# An antibody Fv against a YceI family protein

The starting design is an antibody Fv that sits against a YceI family protein from Burkholderiales, reaching a strand, a short helix and neighboring loops. Every structure and binding effect described here comes from computation, and none has been measured.

Target: MSRSALSLALAATVAATAANAQTVVRDGSEIAFTTRQMGVPVDGRFTQWQAQMRFDPKNPATGSVSFTIDTGSASFGASETDAEVKKPEWFYVVKFPRASFTSTGIQATGPGRYAVAGQLTIKGKAQPLTVPVQLAGDTASGSFAIKRLAFDIGSGDWADTSMVADEVQVRFKLKLAGLPK

Starting design: VH: QVQLVQSGAEVKKPGASVKVSCKASGYTSTNYLFHWVRQAPGQGLEWMGTIIVKSGAKNYAQKFQGRVSMTRDTSTSTVYMELSSLRYEDTAVYYCARVEYLYDKSTKTYYLSESDYWGQGTLVTVSS VL: QSVLTQPASVSGSPGQSITISCTGTSSDFGPNAEVSWYQQHPGKAPKLMIYENSKRPSGVSSRFSGSKSGNTASLTISGLQAEDEADYYCFSIMLFPFGVFGGGTKLTVL

The two are predicted to dock like this:
């Protein structure tokens, strides 16, 4: 049985795929957000999350990004606030311990710039989102806005946008290992 | 021209409930929140909780969770604080304090005003 | 529930400056917290002297100033006057609002 041609093709495919796999280096990485309460900017971050990434800058359309965020890790630097956002009106961490982003497409938009389309799911509600990303050296960064009420974040009496703004600015900085040279 | 008028003093027995009212005059806006603050004789100020008038959203200090209820009636511009299962140490003057949040058309955002409006206080005495 | 730490009393002579400290945990004074200061004379409702850490309401003397750094807020009264004799409370408020008062400081003017 001739196994030489098949083995060579599989070896090349596996080697290229493995060379393009990335991990996120936790030190130097951050997922943060800013909300507004009665006009006052209020900063938070997630301290526990995971990412799986396959990305080749020379062929971005073949790449994929998957994020999983521990919603119970939301931190405002204040214990009462951190406890409040775990409640059913907010993240409802007991029922929805994870938020996720799963890419559906990646395309280049300029030197070191990419658009990552995907689905953001929080509190069981999925929304399409295209995230602009700047890659500089080993660091991918960007920002985007979400509307919290589209995810039922701050429900019931907290749906009043004059008290807590609907728009939330998300910022990320991801230090990557394993980028192709 | 904002005046906050609270209900009168009350004497209650241990285990009873008390409901204190705080009525605003001179405004029909619902863009404000009320703090409830108490002060036991010879003691400091203690934050009990906050209610947002427009939505009814509220948060309570953990110490009062399960014993306090804050409500509002926008048609009468009145907020209420009810404290149940009264104890001797609940003897205090109970204050309402109002903070207004305003819309800035140029920035299209809300902000808290510098306003400092307090009710006159309501003495609640718990004695047998 | 926590209580912010203030000295129980401070004193000064007329014309001097005094500072009242207010110390909390990082949870009480994170970057999202805003500090207010209230003056209370006996038998009266509290009066706002400082809000948003360092701002004065209209009608409050420029002798009153506030600051916040790390886990400590400070109220400074310059040019101390007899009518400044009162109790002073710091108040920290954070998101959704959660508030906490300091234990209070009695200012005596000698």

HC and LC denote the binder's heavy and light chains, each numbered sequentially rather than by an antibody scheme. In CDR-H2, HC I52, S55 and A57 meet the target loop running from D157 to M163. In CDR-H3, HC Y101, Y110 and L112 gather around target M38, G39 and S162. CDR-L3 supplies a hydrophobic row, LC L95, F96, P97 and F98, which extends from target Q37 and V42 to the helix bearing E80, T81 and E84. This design is the first running best.

## The target helix and the heavy-chain loops

The first mutant combines HC K58→T with LC F98→R and is far less likely to bind, by the model. HC K58 only grazes target W158, whereas LC F98 lies against target E80, T81 and E84. Arginine might seem a natural partner for those glutamates, but their hydrocarbon stems can also support a ring. The mutant has no reliable placement, so its contacts cannot be read.

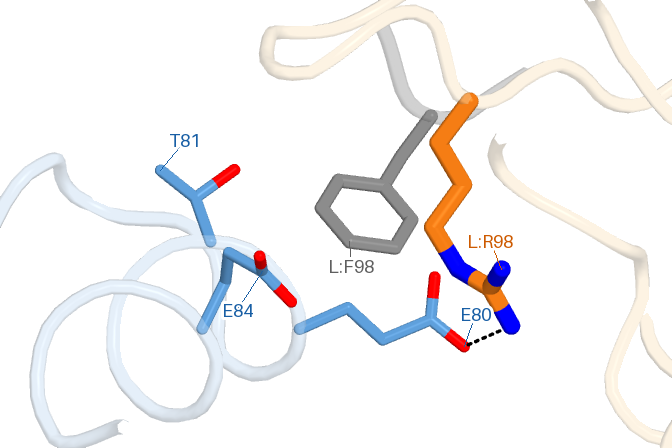
LC F98→R beside target E80, T81 and E84, with the old side chain gray, the new one orange and target residues blue. These views use one predicted model apiece and draw its polar contacts as dashes; some don't hold up in repeat predictions, and the text doesn't count them.

HC A57→E with HC Y110→M is expected to hurt badly, and no dependable complex emerges. In the running best, HC A57 nestles against target D157 and W158, so glutamate would bring bulk and negative charge next to an aspartate. HC Y110 touches target S162 and shares a backbone hydrogen bond with G39. Either substitution could be responsible.

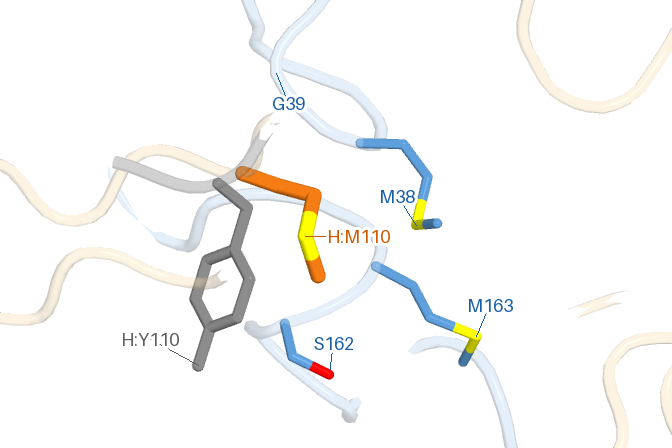
HC Y110→M near target M38, G39, S162 and M163.

Pairing HC T109→Y with LC L95→F makes binding much more likely, by the model. HC T109 has no steady partner, but tyrosine reaches target R36, M38, G39 and A165. LC F95 keeps the leucine's contacts with target V42, F76 and T81, though not Q37. Both rings plausibly bury more surface. The binder also shifts, gaining a hydrogen bond from HC N59 to target E84 and losing the one between HC Y110 and target G39. This mutant becomes the running best.

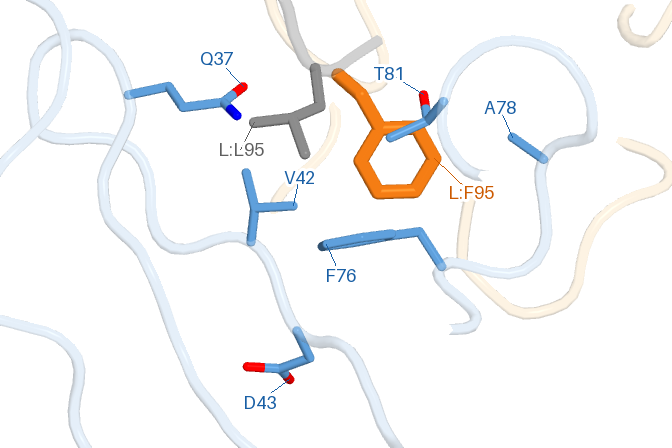
LC L95→F among target Q37, V42, D43, F76, A78 and T81.

A large predicted setback follows from HC A57→L with HC Y109→A, which leaves the binder's position uncertain. Alanine removes the ring that spans target R36, M38, G39 and A165, while leucine may crowd target D157 and W158.

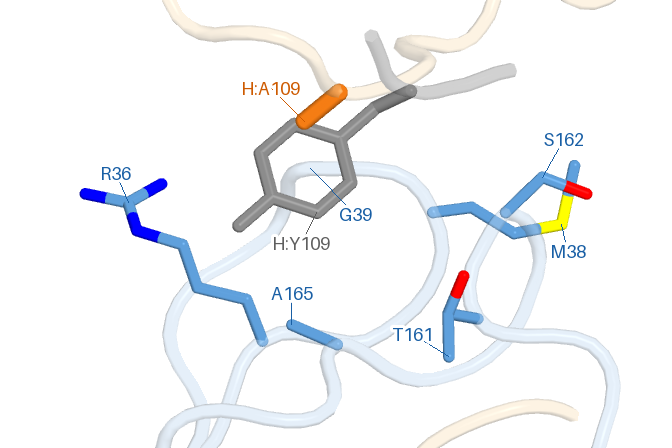
HC Y109→A near target R36, M38, G39, T161, S162 and A165.

## Around target D157 and W158

HC A57→Y with LC F96→Q is also expected to hurt greatly, again without a trustworthy pose. In the running best, LC F96 contacts target Q37, M38, W158 and M163, largely nonpolar surroundings that may suit glutamine poorly. Three different enlargements of HC A57 have now fared badly, suggesting limited room, although each came with another substitution.

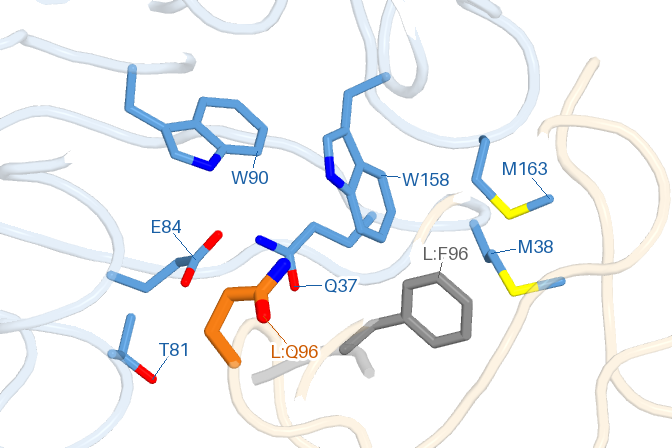
LC F96→Q, laid onto the earlier design's pose, with target Q37, M38, T81, E84, W90, W158 and M163.

The model expects HC S55→R with LC E34→Q to help. HC S55 hydrogen-bonds to the backbone of target D157. Arginine lies along target G156 and D157 and bonds to D157 through its own backbone, as HC G56 and A57 now do too. LC position 34 merely brushes target V40 before and after. The closer fit of CDR-H2 is a plausible cause, but both substitutions also make the binder more positive against an acidic site. Both enter the running best.

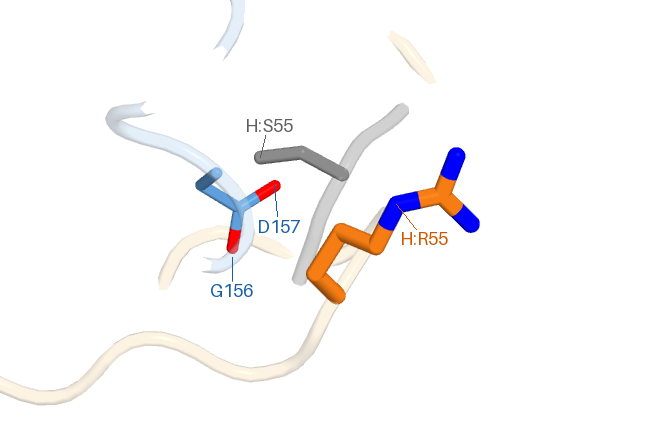
HC S55→R beside target G156 and D157.

## The light-chain loops and CDR-H2

With LC S27→L and LC F98→K, the Fv is much less likely to bind, by the model. LC S27 hydrogen-bonds to the backbone of target G77, whereas leucine moves to S79 and forms backbone bonds there. LC K98 makes a salt bridge with target E80 but loses the ring's contact with E84, and HC R55 gives up its backbone bond to target D157. The new ion pair apparently does not compensate.

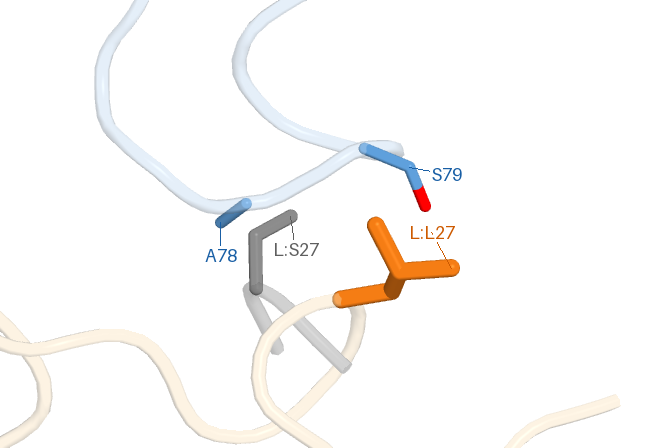
LC S27→L near target A78 and S79, with the old binder laid onto the new pose.

HC N59→L with LC F95→W leaves predicted binding about the same, and the running best stands. HC L59 trades a hydrogen bond to target E84 for simple contact. LC W95 retains target Q37, V42, F76 and T81 and adds W90. This pocket seems to accept a larger ring, although a gain and a loss could be cancelling.

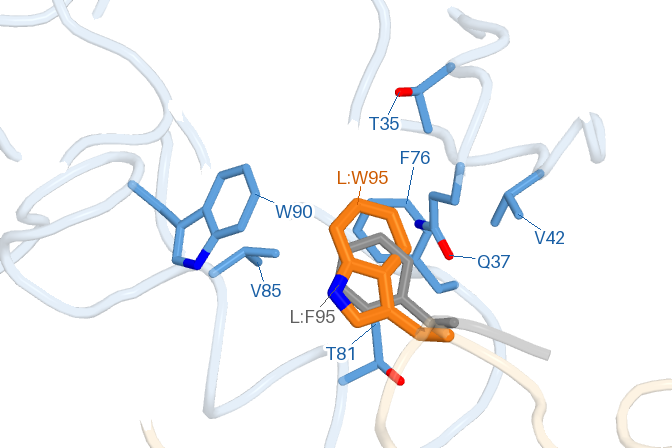
LC F95→W among target T35, Q37, V42, F76, T81, V85 and W90.

Combining HC I52→P with LC F95→L is expected to do considerable harm. HC position 52 leaves target D157 and W158 for M163, the pose shifts, and HC R55 loses its hold on target G156 and D157. LC L95 touches the same residues as phenylalanine, though it may fill the space less well. Proline could also distort CDR-H2 by restricting its backbone.

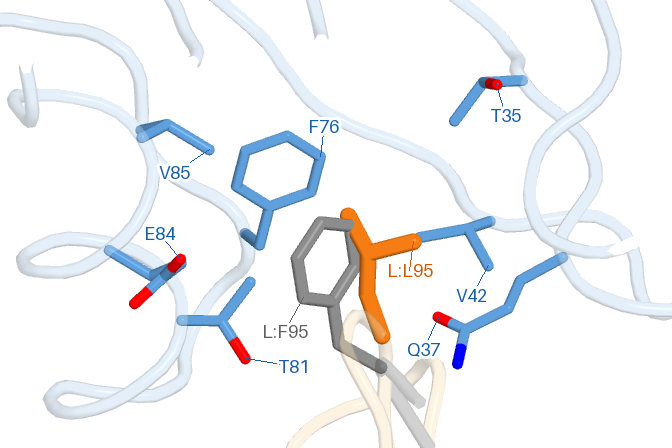
LC F95→L among target T35, Q37, V42, F76, T81, E84 and V85.

Binding becomes far less likely, by the model, when HC R55→L accompanies LC F98→Q. No convincing arrangement is found. The pair removes a positive charge beside target D157 and the ring against target E80 and E84, and the two effects cannot be separated.

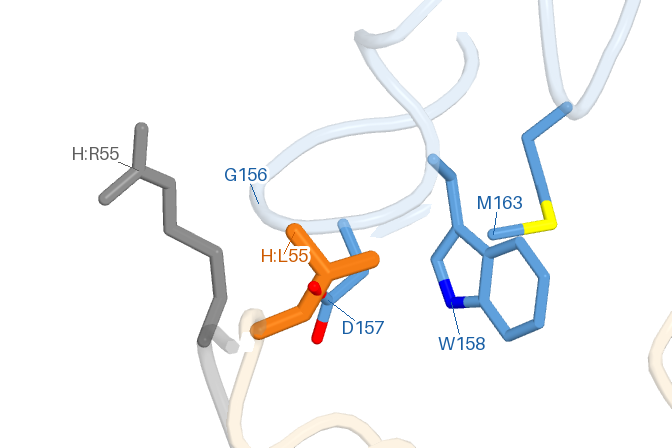
HC R55→L, laid onto the earlier design's pose, with target G156, D157, W158 and M163.

LC S27→Y with LC F98→I is predicted to hurt severely. Tyrosine extends the serine's contact with target G77 to A78, S79 and D82, with new hydrogen bonds, and isoleucine still touches target E80 and E84. These local contacts do not explain the result. HC R55 again loses its backbone bond to target D157, so additions at one edge may come at a cost elsewhere.

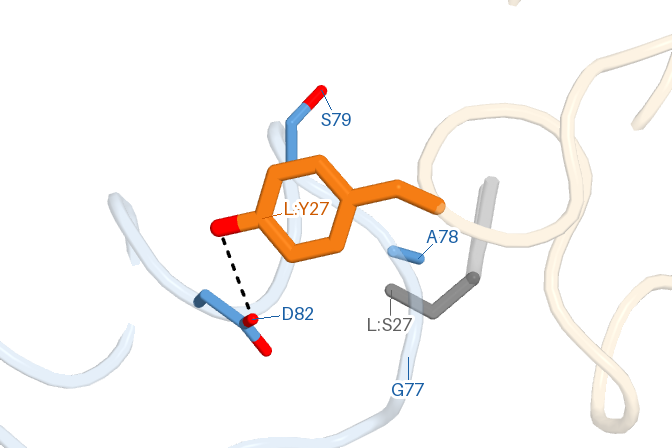
LC S27→Y near target G77, A78, S79 and D82, with the old binder laid onto the new pose.

## CDR-L3 between target Q37 and the helix

LC F96→G with LC F98→Y is expected to make little difference, and neither is kept. Glycine gives up side-chain contact with target Q37, M38, W158 and M163 but preserves the backbone hydrogen bond to Q37. LC Y98 stays against target E80 and E84 and adds a hydrogen bond to E84. The pose shifts, and HC R55 exchanges its backbone bond to target D157 for a bond to G156. The ring at LC 96 is therefore dispensable in this setting, perhaps because the tyrosine and the shift compensate.

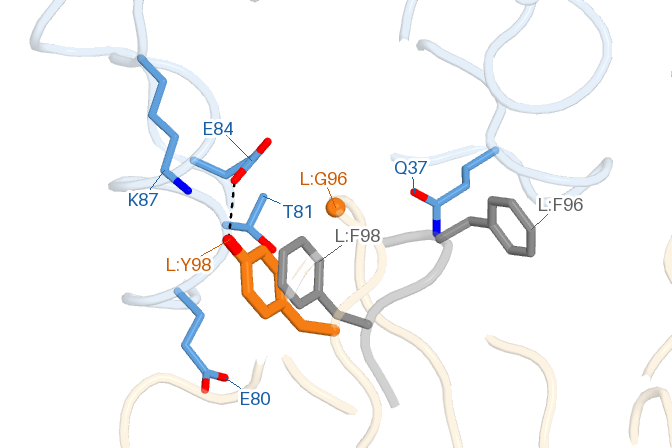
LC F96→G and LC F98→Y with target Q37, E80, T81, E84 and K87, the old binder laid onto the new pose.

HC G56→H with LC F96→Y is far less likely to bind, by the model, and yields no credible pose. The backbone of HC G56 bonds to target D157, where a histidine ring may fit poorly. Alternatively, the added hydroxyl at LC 96 may be hard to bury near target M38, W158 and M163.

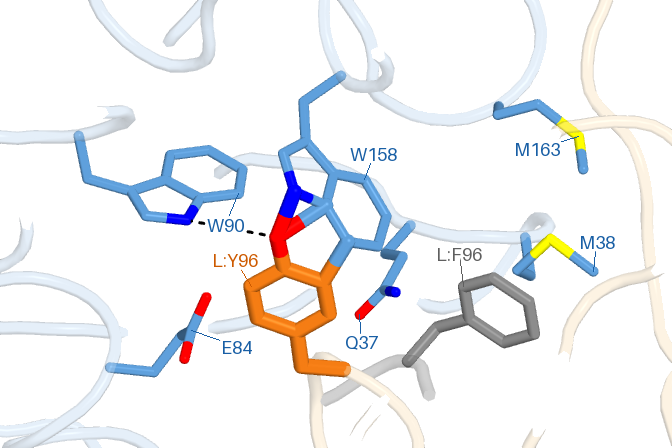
LC F96→Y among target Q37, M38, E84, W90, W158 and M163.

Together, HC G56→N and LC P97→F are expected to help. HC N56 loses the glycine's bond to target D157 and only skims that residue. LC P97 touches just target W158, but phenylalanine reaches Q37, M38, W158 and M163 and adds a backbone bond to Q37. LC F96 now occupies the neighboring patch of target F76, T81, E84, V85 and W90, and LC S2 gains hydrogen bonds to target E80. Filling both patches is a likely explanation, though neither substitution is tested alone. The mutant becomes the running best.

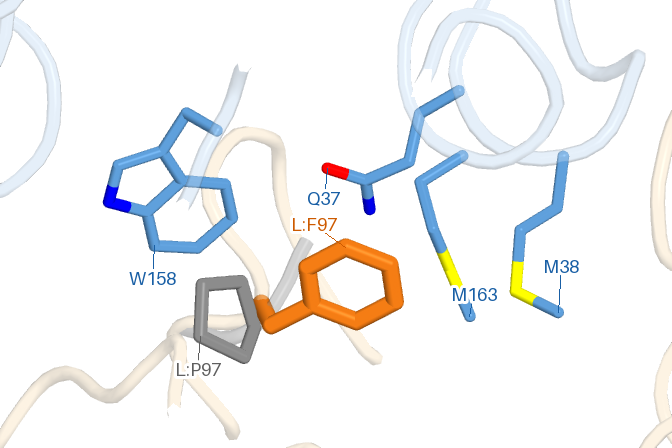
LC P97→F among target Q37, M38, W158 and M163.

LC F96→P with LC F97→P is expected to hurt sharply. Both backbone bonds to target Q37 disappear. LC P96 loses target F76, T81 and V85, while LC P97 loses M38 and M163. Proline lacks an amide hydrogen and offers less surface than phenylalanine, which may account for these losses. HC Y109 also withdraws from target M38 and S162.

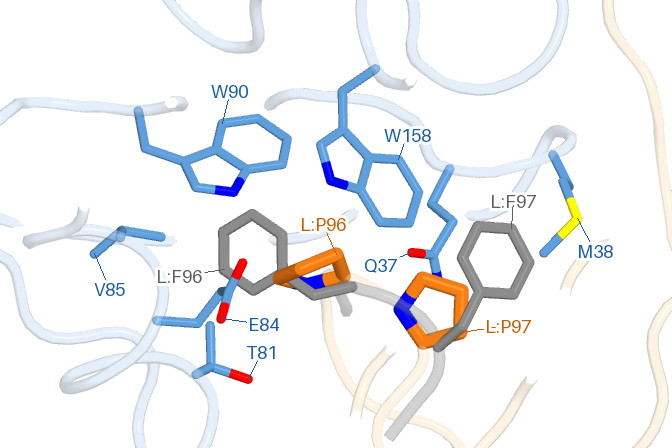
LC F96→P and LC F97→P among target Q37, M38, T81, E84, V85, W90 and W158.

## The resulting interface

The best design overall carries HC S55→R, G56→N and T109→Y with LC E34→Q, L95→F and P97→F. By the model, it is far more likely to bind than the starting Fv, and its interface is confidently predicted.

Final design: VH: QVQLVQSGAEVKKPGASVKVSCKASGYTSTNYLFHWVRQAPGQGLEWMGTIIVKRNAKNYAQKFQGRVSMTRDTSTSTVYMELSSLRYEDTAVYYCARVEYLYDKSTKYYYLSESDYWGQGTLVTVSS VL: QSVLTQPASVSGSPGQSITISCTGTSSDFGPNAQVSWYQQHPGKAPKLMIYENSKRPSGVSSRFSGSKSGNTASLTISGLQAEDEADYYCFSIMFFFFGVFGGGTKLTVL

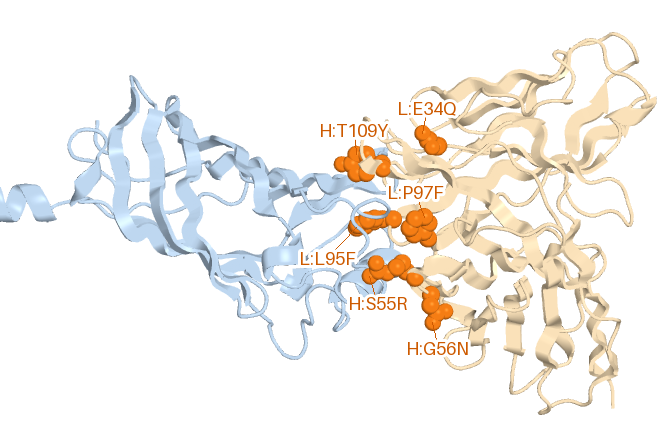
The whole final complex, with the target pale blue, the binder pale orange and side chains that differ from the start as orange spheres.

The predictions favor an aromatic CDR-L3 whose backbone can hydrogen-bond to target Q37. LC 95 suits phenylalanine, or possibly tryptophan, against target V42 and F76. Phenylalanines at LC 96 and 97 cover the patches around target W90 and around M38, W158 and M163. At LC 98, only phenylalanine and tyrosine appear in designs that hold up, despite the nearby target glutamates.

On the heavy chain, the model favors tyrosine at HC 109 across target R36, M38 and G39, with HC Y110 retained beside target S162. Along the acidic loop around target D157, it favors arginine at HC 55, a small alanine at HC 57, and glycine or asparagine at HC 56.

The predictions argue against enlarging HC A57 or LC S27, removing the ring at LC 98, and introducing proline at HC 52 or at both LC 96 and 97. Because every mutant carries two substitutions, these preferences for single positions remain inferences.